Changing an antibody Fv against a Methylobacterium DUF6894 protein

The antibody covers a surface where a helical stretch of the target lies beside strands and loops, forming a hydrophobic patch bordered by polar and charged side chains, several of them acidic. The target is a DUF6894 domain-containing protein from Methylobacterium, possibly just one domain of it.

Target: MLRYFFDVHDSGPQFDDTGTELAGPDEAYAKAKSLLPDIASELIPTGGDQRMFMVLVRDENGHAVYSATLAFAGQRLQR

Starting Fv: VH: EVQLVESGGGLVQPGGSLRLSCAASGFDIKFYTMNWVRQAPGKGLEWVGFILSFIAGSTTEYSTSVKGRFTISRDNSKNTLYLQMNSLRAEDTAVYYCARLPGLSPKSFWGQGTLVTVSS VL: DIQMTQSPSSLSASVGDRVTITCRASSSVNYLHWYQQKPGKAPKLLIYDASNLKSGVPSRFSGSGSGTDYTLTISSLQPEDFATYYCQQNDNFLATFGQGTKLEIK

The two are predicted to dock like this:
């Protein structure tokens, strides 16, 4: 098992200081991909029409090994 | 496989204190809003309070019936949610659930609950 | 503080009946969910965000509504559907439950 850290950038960085034990990097990439929709579904409704979330995955040595970004841009339309 | 397991319930006298735990597995609770919900015997569900994700600042909120007496906390390294209950009253008698509630996402997880009985 | 009122508080019905339960909010809500609860068990999510059927829930369950008025419908009641049903809203993470509707076998 290896430990990976899932930092989340919203309006600024939020560092994961506990991490998660995973079997390897493929599981870490999959976890980052699953976290983004969950974070977005919880937080986009509480904010404005522009929102960006980035998950940065760090390994035990502090090296960034994966990043994933989900952006929301809403627009009010008048006719 | 997601599992939430509450513990720490029991019999306590009015004015007493009790701490409940909720051990989580299958997801990291630090990333989500977590809730305590209670149900008095033969009664409906009552929201007790929440703790927000660490992304949202881990802010807590409480129902008016428990504000000032109950405190929610989270230990991210143990993946465990806590409810500290002080100044307990007879009306606090209930089964206490920890839960992740749905929103736009269909994900909803509940423990099986732990019984707290406040009686002299 | 949003109040959730369910109607009816209880009802008796027979297998095969069509059952409708309503939930009314004191002010407009963004997210409304429906749960089923059997004695001694935790609530089980049926419908999320008014009308979306949770995976694994039978298609005889459906939800509708918006704003302040919401409906849960069971199109053909089955023996396993006798339970208590709750609506629940959350707005800015604050959650409120309806008082429940107990559905009993006739």
């Amino acid at each position: 098992m290896l430990r990976y850290f899932f930092d989340v950038h919203d309006s600024g960085p939020q560092f994961d200081d506990t991490g998660t034990e995973l079997a390897g990097p493929d599981e870490a990439y999959a976890k980052a991909k699953s976290l983004l929709p969950d974070i977005a579904s919880e937080l986009i409704p509480t904010g404005g029409d522009q929102r960006m979330f980035m998950v940065l995955v760090r390994d035990e040595n502090g090296h960034a090994v994966y990043s994933a970004t989900l952006a929301f841009a809403g627009q009010r339309l008048q006719r | 496989e997601v599992q939430l397991v509450e513990s720490g319930g029991g019999l306590v006298q009015p004015g007493g204190s009790l701490r409940l735990s909720c051990a989580a597995s299958g997801f990291d609770i630090k990333f989500y809003t977590m809730n305590w919900v209670r149900q008095a015997p033969g009664k409906g569900l009552e929201w007790v309070g929440f703790i927000l994700s660490f992304i949202a600042g881990s802010t807590t909120e409480y129902s008016t019936s428990v504000k000032g007496r109950f405190t929610i906390s989270r230990d991210n390294s143990k993946n465990t949610l806590y409810l500290q209950m002080n100044s307990l009253r007879a009306e606090d008698t209930a089964v206490y659930y920890c839960a992740r509630l749905p929103g736009l996402s269909p994900k909803s997880f509940w423990g099986q609950g732990t019984l707290v009985t406040v009686s002299s | 503080d949003i109040q959730m009122t369910q109607s009816p508080s209880s009802l008796s019905a027979s297998v095969g009946d069509r059952v409708t339960i309503t939930c009314r909010a004191s002010s407009s809500v963004n997210y409304l969910h429906w749960y089923q609860q059997k004695p001694g068990k935790a609530p089980k999510l049926l419908i999320y965000d008014a009308s979306n059927l949770k995976s694994g829930v039978p298609s005889r369950f459906s939800g509708s509504g918006s704003g302040t008025d919401y409906t849960l419908t069971i199109s053909s009641l089955q023996p396993e559907d006798f339970a208590t049903y709750y609506c629940q809203q959350n707005d800015n993470f604050l959650a409120t439950f309806g008082q429940g509707t107990k559905l009993e076998i006739k």

Binder residues are marked HC (heavy chain) or LC (light chain) and numbered sequentially along each chain; unmarked residues are the target's. The structures are predicted and the binding changes computed from them, with nothing measured. Each step is compared with the parent sequence, the best design so far.

1. HC Y32->R and HC F54->S replace aromatics in CDR-H1 and CDR-H2. The tyrosine lies against D38 and hydrogen bonds to it, while the phenylalanine rests on Q14 and D16. The result is likely a far poorer binder than the parent sequence. No reliable pose emerges, so contacts cannot explain the loss.

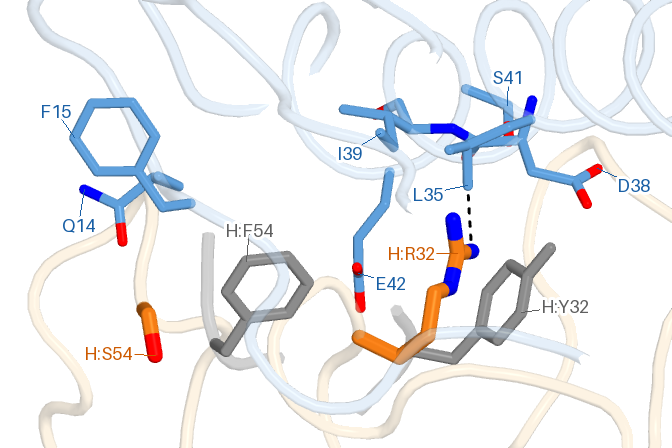
HC Y32->R and HC F54->S near Q14, F15 and D38, with old side chains gray, new ones orange and target residues blue. Each close-up shows one of several predicted models, with close polar atoms joined by dashes; the text counts only contacts that most of the models share.

2. HC I55->E changes a CDR-H2 residue nestled against V8, I39 and L43, and HC S105->A a CDR-H3 residue that grazes S41. This form is predicted to perform far worse than the parent sequence. The alanine makes a backbone hydrogen bond to S41, and the glutamate touches V8 and Q14 but leaves I39 and L43. A charge probably suits this hydrophobic patch poorly.

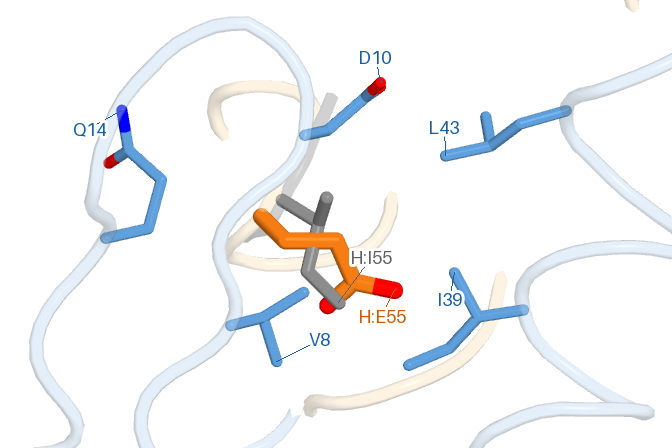
HC I55->E beside V8, Q14, I39 and L43.

3. HC D28->G and HC F31->L both fall in CDR-H1. The aspartate hydrogen bonds to T20 and forms a salt bridge with K31; the phenylalanine sits against F6 and L35. The short version: likely much worse binding. The variant cannot be placed with confidence, and either replacement could be responsible.

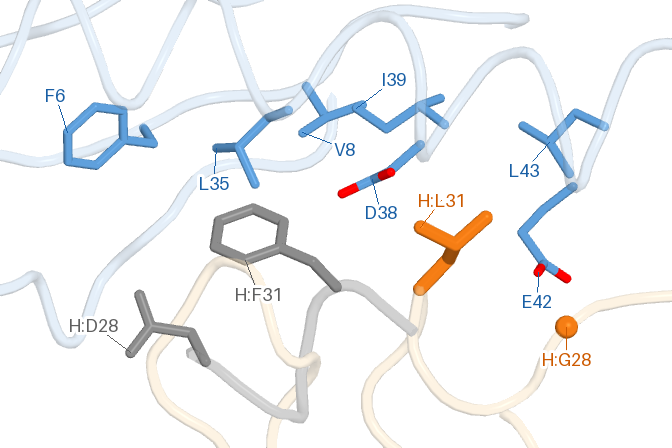
HC F31->L and HC D28->G, with F6, L35 and I39.

4. HC Y32->L replaces the tyrosine bonded to D38, and HC L104->I reshapes a CDR-H3 side chain lying on S41 and P45. The pair makes for a worse predicted binder. The new leucine touches D38 without a hydrogen bond, and the isoleucine keeps only S41. Either lost interaction may matter.

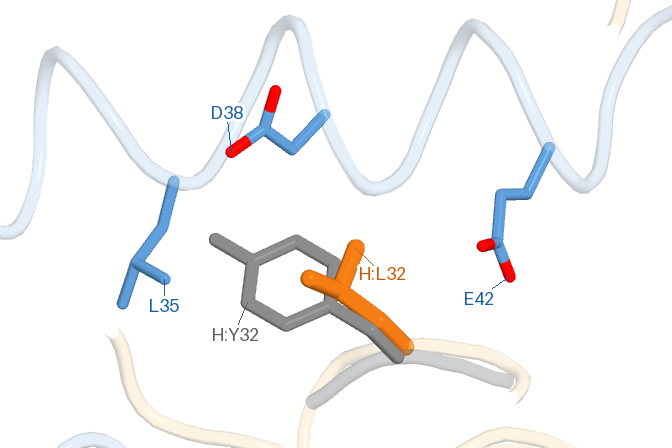
HC Y32->L beside L35, D38 and E42.

5. HC S53->P and HC I55->M alter CDR-H2, where the serine brushes E42 and the isoleucine covers V8, I39 and L43. This is likely a better binder, and it becomes the parent sequence. The proline also brushes E42, while the methionine keeps the patch and adds Q14. Elsewhere HC F31 gains I39, framework HC N76 gains T18 and HC L104 gains I44, although the HC K107 salt bridge to D38 and some LC packing go. Flexible methionine may fit the patch more closely, and proline may steady the loop.

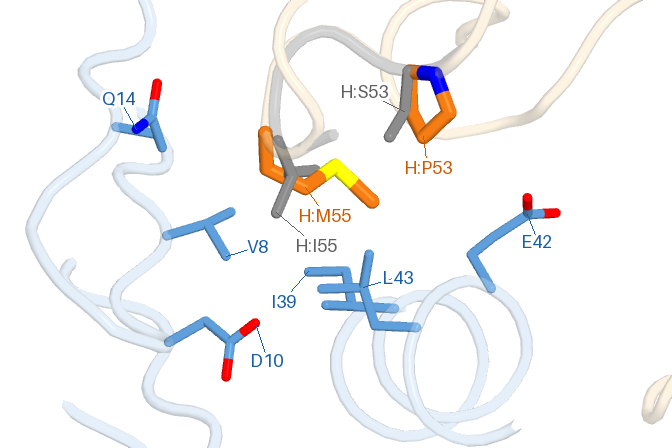
HC I55->M and HC S53->P near V8, Q14, I39, E42 and L43.

6. HC M55->Y puts a ring where methionine meets V8, Q14, I39 and L43, and HC S105->H enlarges the residue grazing S41. This form is expected to perform worse than the parent sequence. The tyrosine keeps those partners and adds E42, and the histidine only skims D38 and S41. However, HC F31 loses I39, HC Y32 loses E42 and HC L104 loses I44, suggesting that added bulk disturbs neighboring packing.

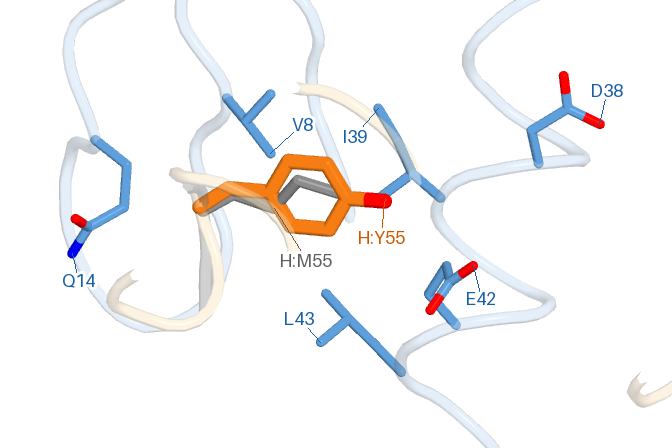
HC M55->Y among V8, Q14, I39, E42 and L43.

7. HC T33->S trims a CDR-H1 residue that hydrogen bonds to E42 through both backbone and side chain, and HC M55->I restores isoleucine on the hydrophobic patch. In short, binding is likely much worse. The serine keeps only the backbone bond. The isoleucine retains methionine's partners, yet the contacts gained elsewhere in step 5 vanish. A looser hold on E42 and shifted packing may both contribute.

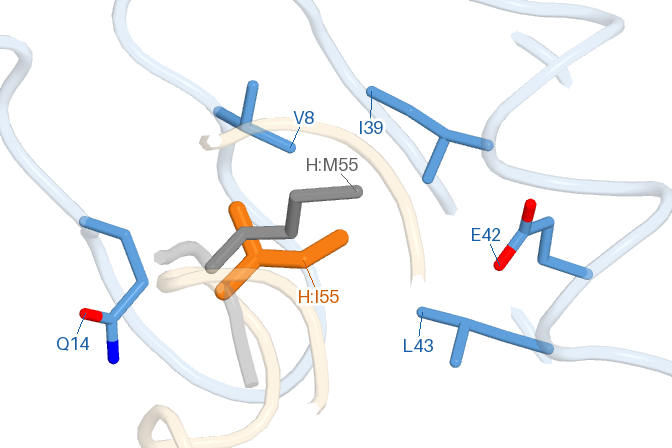
HC M55->I against V8, Q14, I39 and L43.

8. HC A56->S in CDR-H2 and LC Y31->I in CDR-L1 change residues that just reach L43 and P45, respectively. Together they make for a worse predicted binder. Both light contacts persist and explain little. The cause may be indirect, since the same neighboring packing is lost as in step 6.

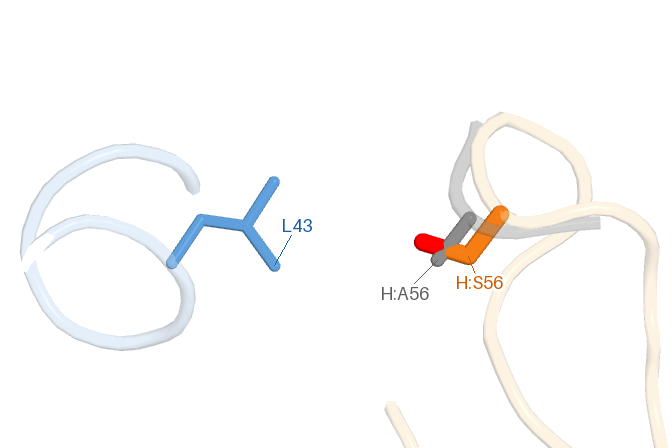
HC A56->S next to L43.

9. HC D28->R reverses the charge facing T20 and K31, and HC T33->L removes the hydroxyl bonded to E42. The variant is likely a poorer binder than the parent sequence. It adopts a different pose, with the arginine against Q14 and salt bridged to D10 and E42, and the leucine grazing T18. The original polar pairings probably help set the antibody's orientation.

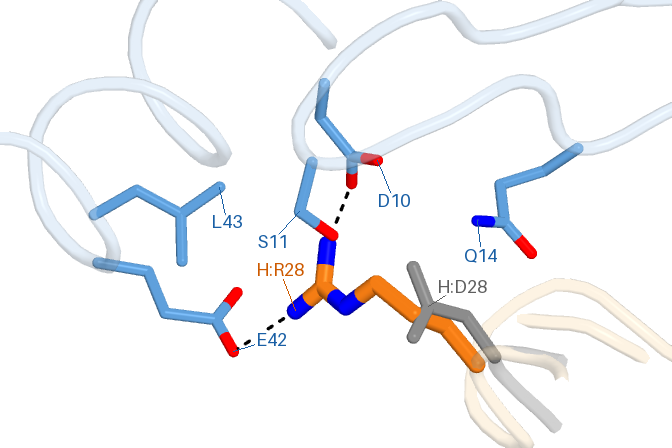
HC D28->R near D10, Q14 and E42, with the old binder laid onto the new pose.

10. HC F31->M replaces the ring on F6, L35 and I39, and HC M55->S shortens the side chain on V8, Q14, I39 and L43. This form is computed to perform far worse than the parent sequence. No dependable pose is found, plausibly because too little of the hydrophobic patch remains covered.

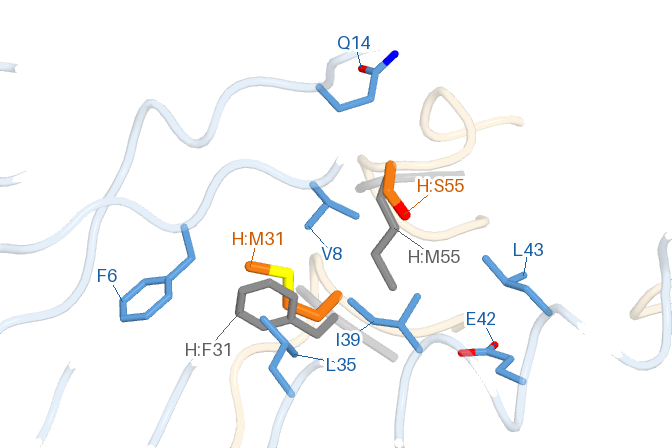
HC F31->M and HC M55->S, with F6, V8, L35, I39 and L43.

11. HC D28->N neutralizes the partner of T20 and K31, while HC F31->L shrinks the residue on F6, L35 and I39. The short version: likely much worse binding. The pose is again uncertain. Keeping roughly the aspartate's shape does not rescue the combination from step 3, so the charge, the ring or both may be needed.

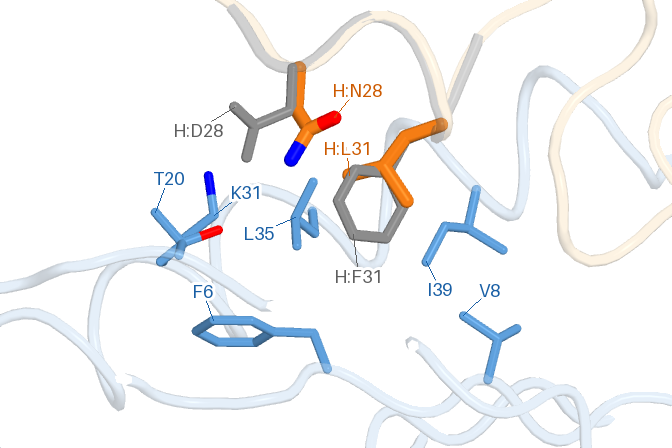
HC F31->L and HC D28->N near F6, T20, K31 and L35, with the variant laid onto the earlier design's pose.

12. HC F31->Y adds a hydroxyl to the ring on F6, L35 and I39, and HC Y32->H replaces the tyrosine that bonds to D38 and touches E42. These make for a far worse predicted binder. The new tyrosine hydrogen bonds to the F6 backbone and meets V8, L35 and I39. The histidine merely touches D38, and HC D28 loses its bond to T20. Salt bridges from HC R100 and HC K107 to D38 appear but seemingly cannot offset the losses.

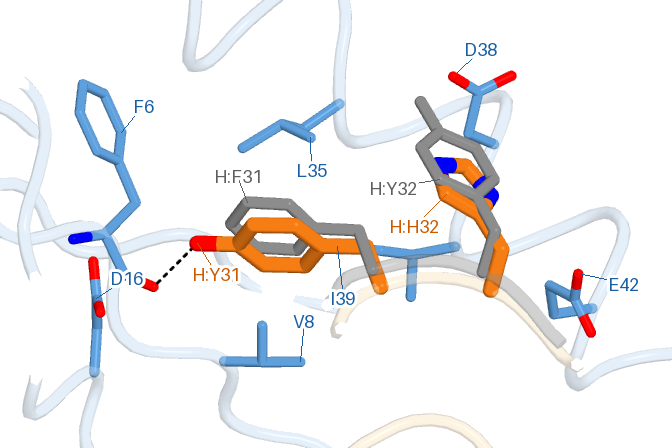
HC F31->Y and HC Y32->H beside F6, V8, L35, D38 and I39.

13. HC K30->R changes a CDR-H1 lysine that pairs with D16 and hydrogen bonds to T18, and HC S105->N changes the serine grazing S41. This is likely a better binder, and both replacements enter the parent sequence. The arginine keeps the D16 salt bridge, lies along T18 and G19, and hydrogen bonds to T20 and the G19 backbone. The asparagine hydrogen bonds to D38, and LC F93 gains P45. Richer hydrogen bonding at either site could account for the gain.

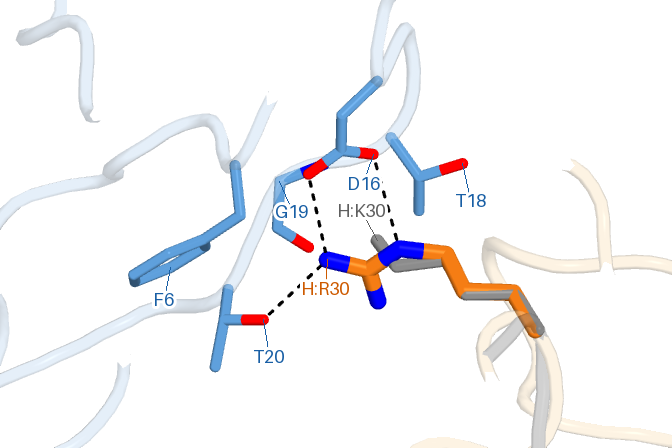
HC K30->R beside D16, T18, G19 and T20.

14. HC R30->L removes the arginine engaging D16, T18, G19 and T20, and HC F31->L removes the ring on F6, L35 and I39. This form is predicted to perform far worse than the parent sequence. It has no trustworthy pose, though leucine's inability to make the arginine's polar bonds is one possible cause.

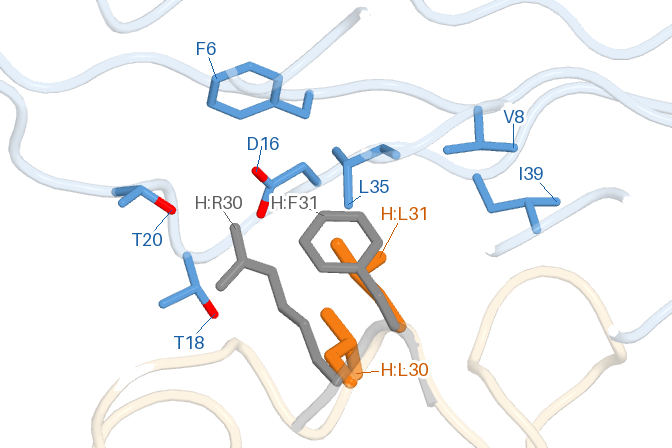
HC F31->L and HC R30->L, with F6, D16, T18, T20 and L35.

15. HC F31->M trades that same ring for a flexible chain, and HC N105->F replaces the amide bonded to D38. In short, binding is likely much worse. Without a credible pose, the effects of the lost ring and the lost amide remain conjecture.

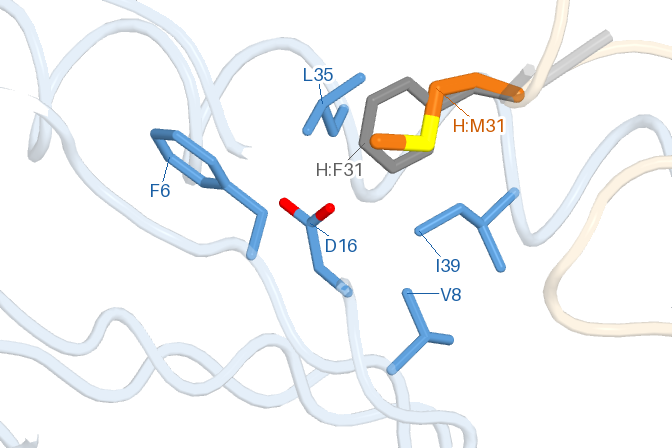
HC F31->M near F6, L35 and I39.

16. HC Y32->K replaces the tyrosine on D38, and LC F93->N replaces a CDR-L3 ring resting on P45 and T46. The pair makes for a far worse predicted binder. The lysine forms a salt bridge with D38, but the asparagine scarcely reaches T46. HC D28 loses its T20 bond, and HC R30 leaves G19 and approaches the like charge of K31. Lost packing and a disturbed CDR-H1 probably outweigh the new charge pair.

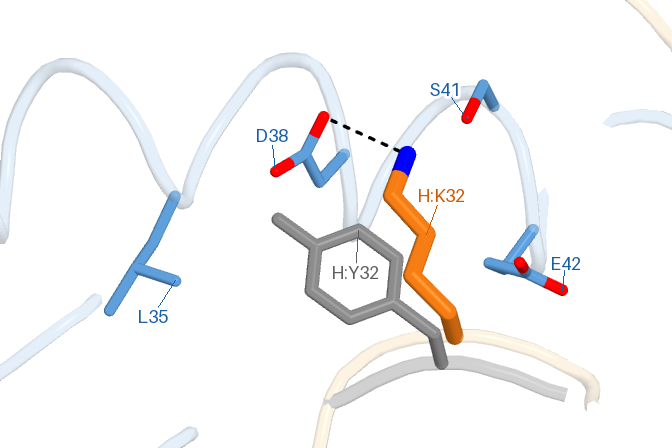
HC Y32->K beside L35, D38 and E42.

The best design comes from step 13 and carries HC K30->R, HC S53->P, HC I55->M and HC S105->N. It is predicted to bind far better than the starting Fv, with a confidently modelled interface.

Final Fv: VH: EVQLVESGGGLVQPGGSLRLSCAASGFDIRFYTMNWVRQAPGKGLEWVGFILPFMAGSTTEYSTSVKGRFTISRDNSKNTLYLQMNSLRAEDTAVYYCARLPGLNPKSFWGQGTLVTVSS VL: DIQMTQSPSSLSASVGDRVTITCRASSSVNYLHWYQQKPGKAPKLLIYDASNLKSGVPSRFSGSGSGTDYTLTISSLQPEDFATYYCQQNDNFLATFGQGTKLEIK

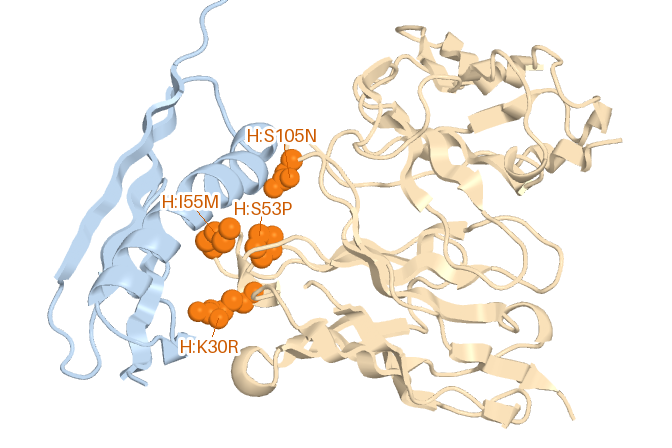
The final complex, with the target pale blue, the binder pale orange and side chains that differ from the start as orange spheres.

The predictions favor a binder that covers the hydrophobic patch with phenylalanine at HC 31, on F6, L35 and I39, and methionine at HC 55, on V8, I39 and L43, accompanied by proline at HC 53. Around the patch they favor matched polar partners: aspartate at HC 28 for T20 and K31, arginine at HC 30 for the stretch from D16 to T20, tyrosine at HC 32 and asparagine at HC 105 for D38, and threonine at HC 33 for E42. HC F54, HC L104 and LC F93 supply nonpolar packing at the edges.

Because replacements come in pairs, each single-position preference is an inference. The most consistent warning is that every variant lacking HC F31 is predicted to bind far worse. The predictions also discourage a charged, tiny or aromatic residue at HC 55, removal of the surrounding hydrogen bonds, and giving up packing for a salt bridge to D38.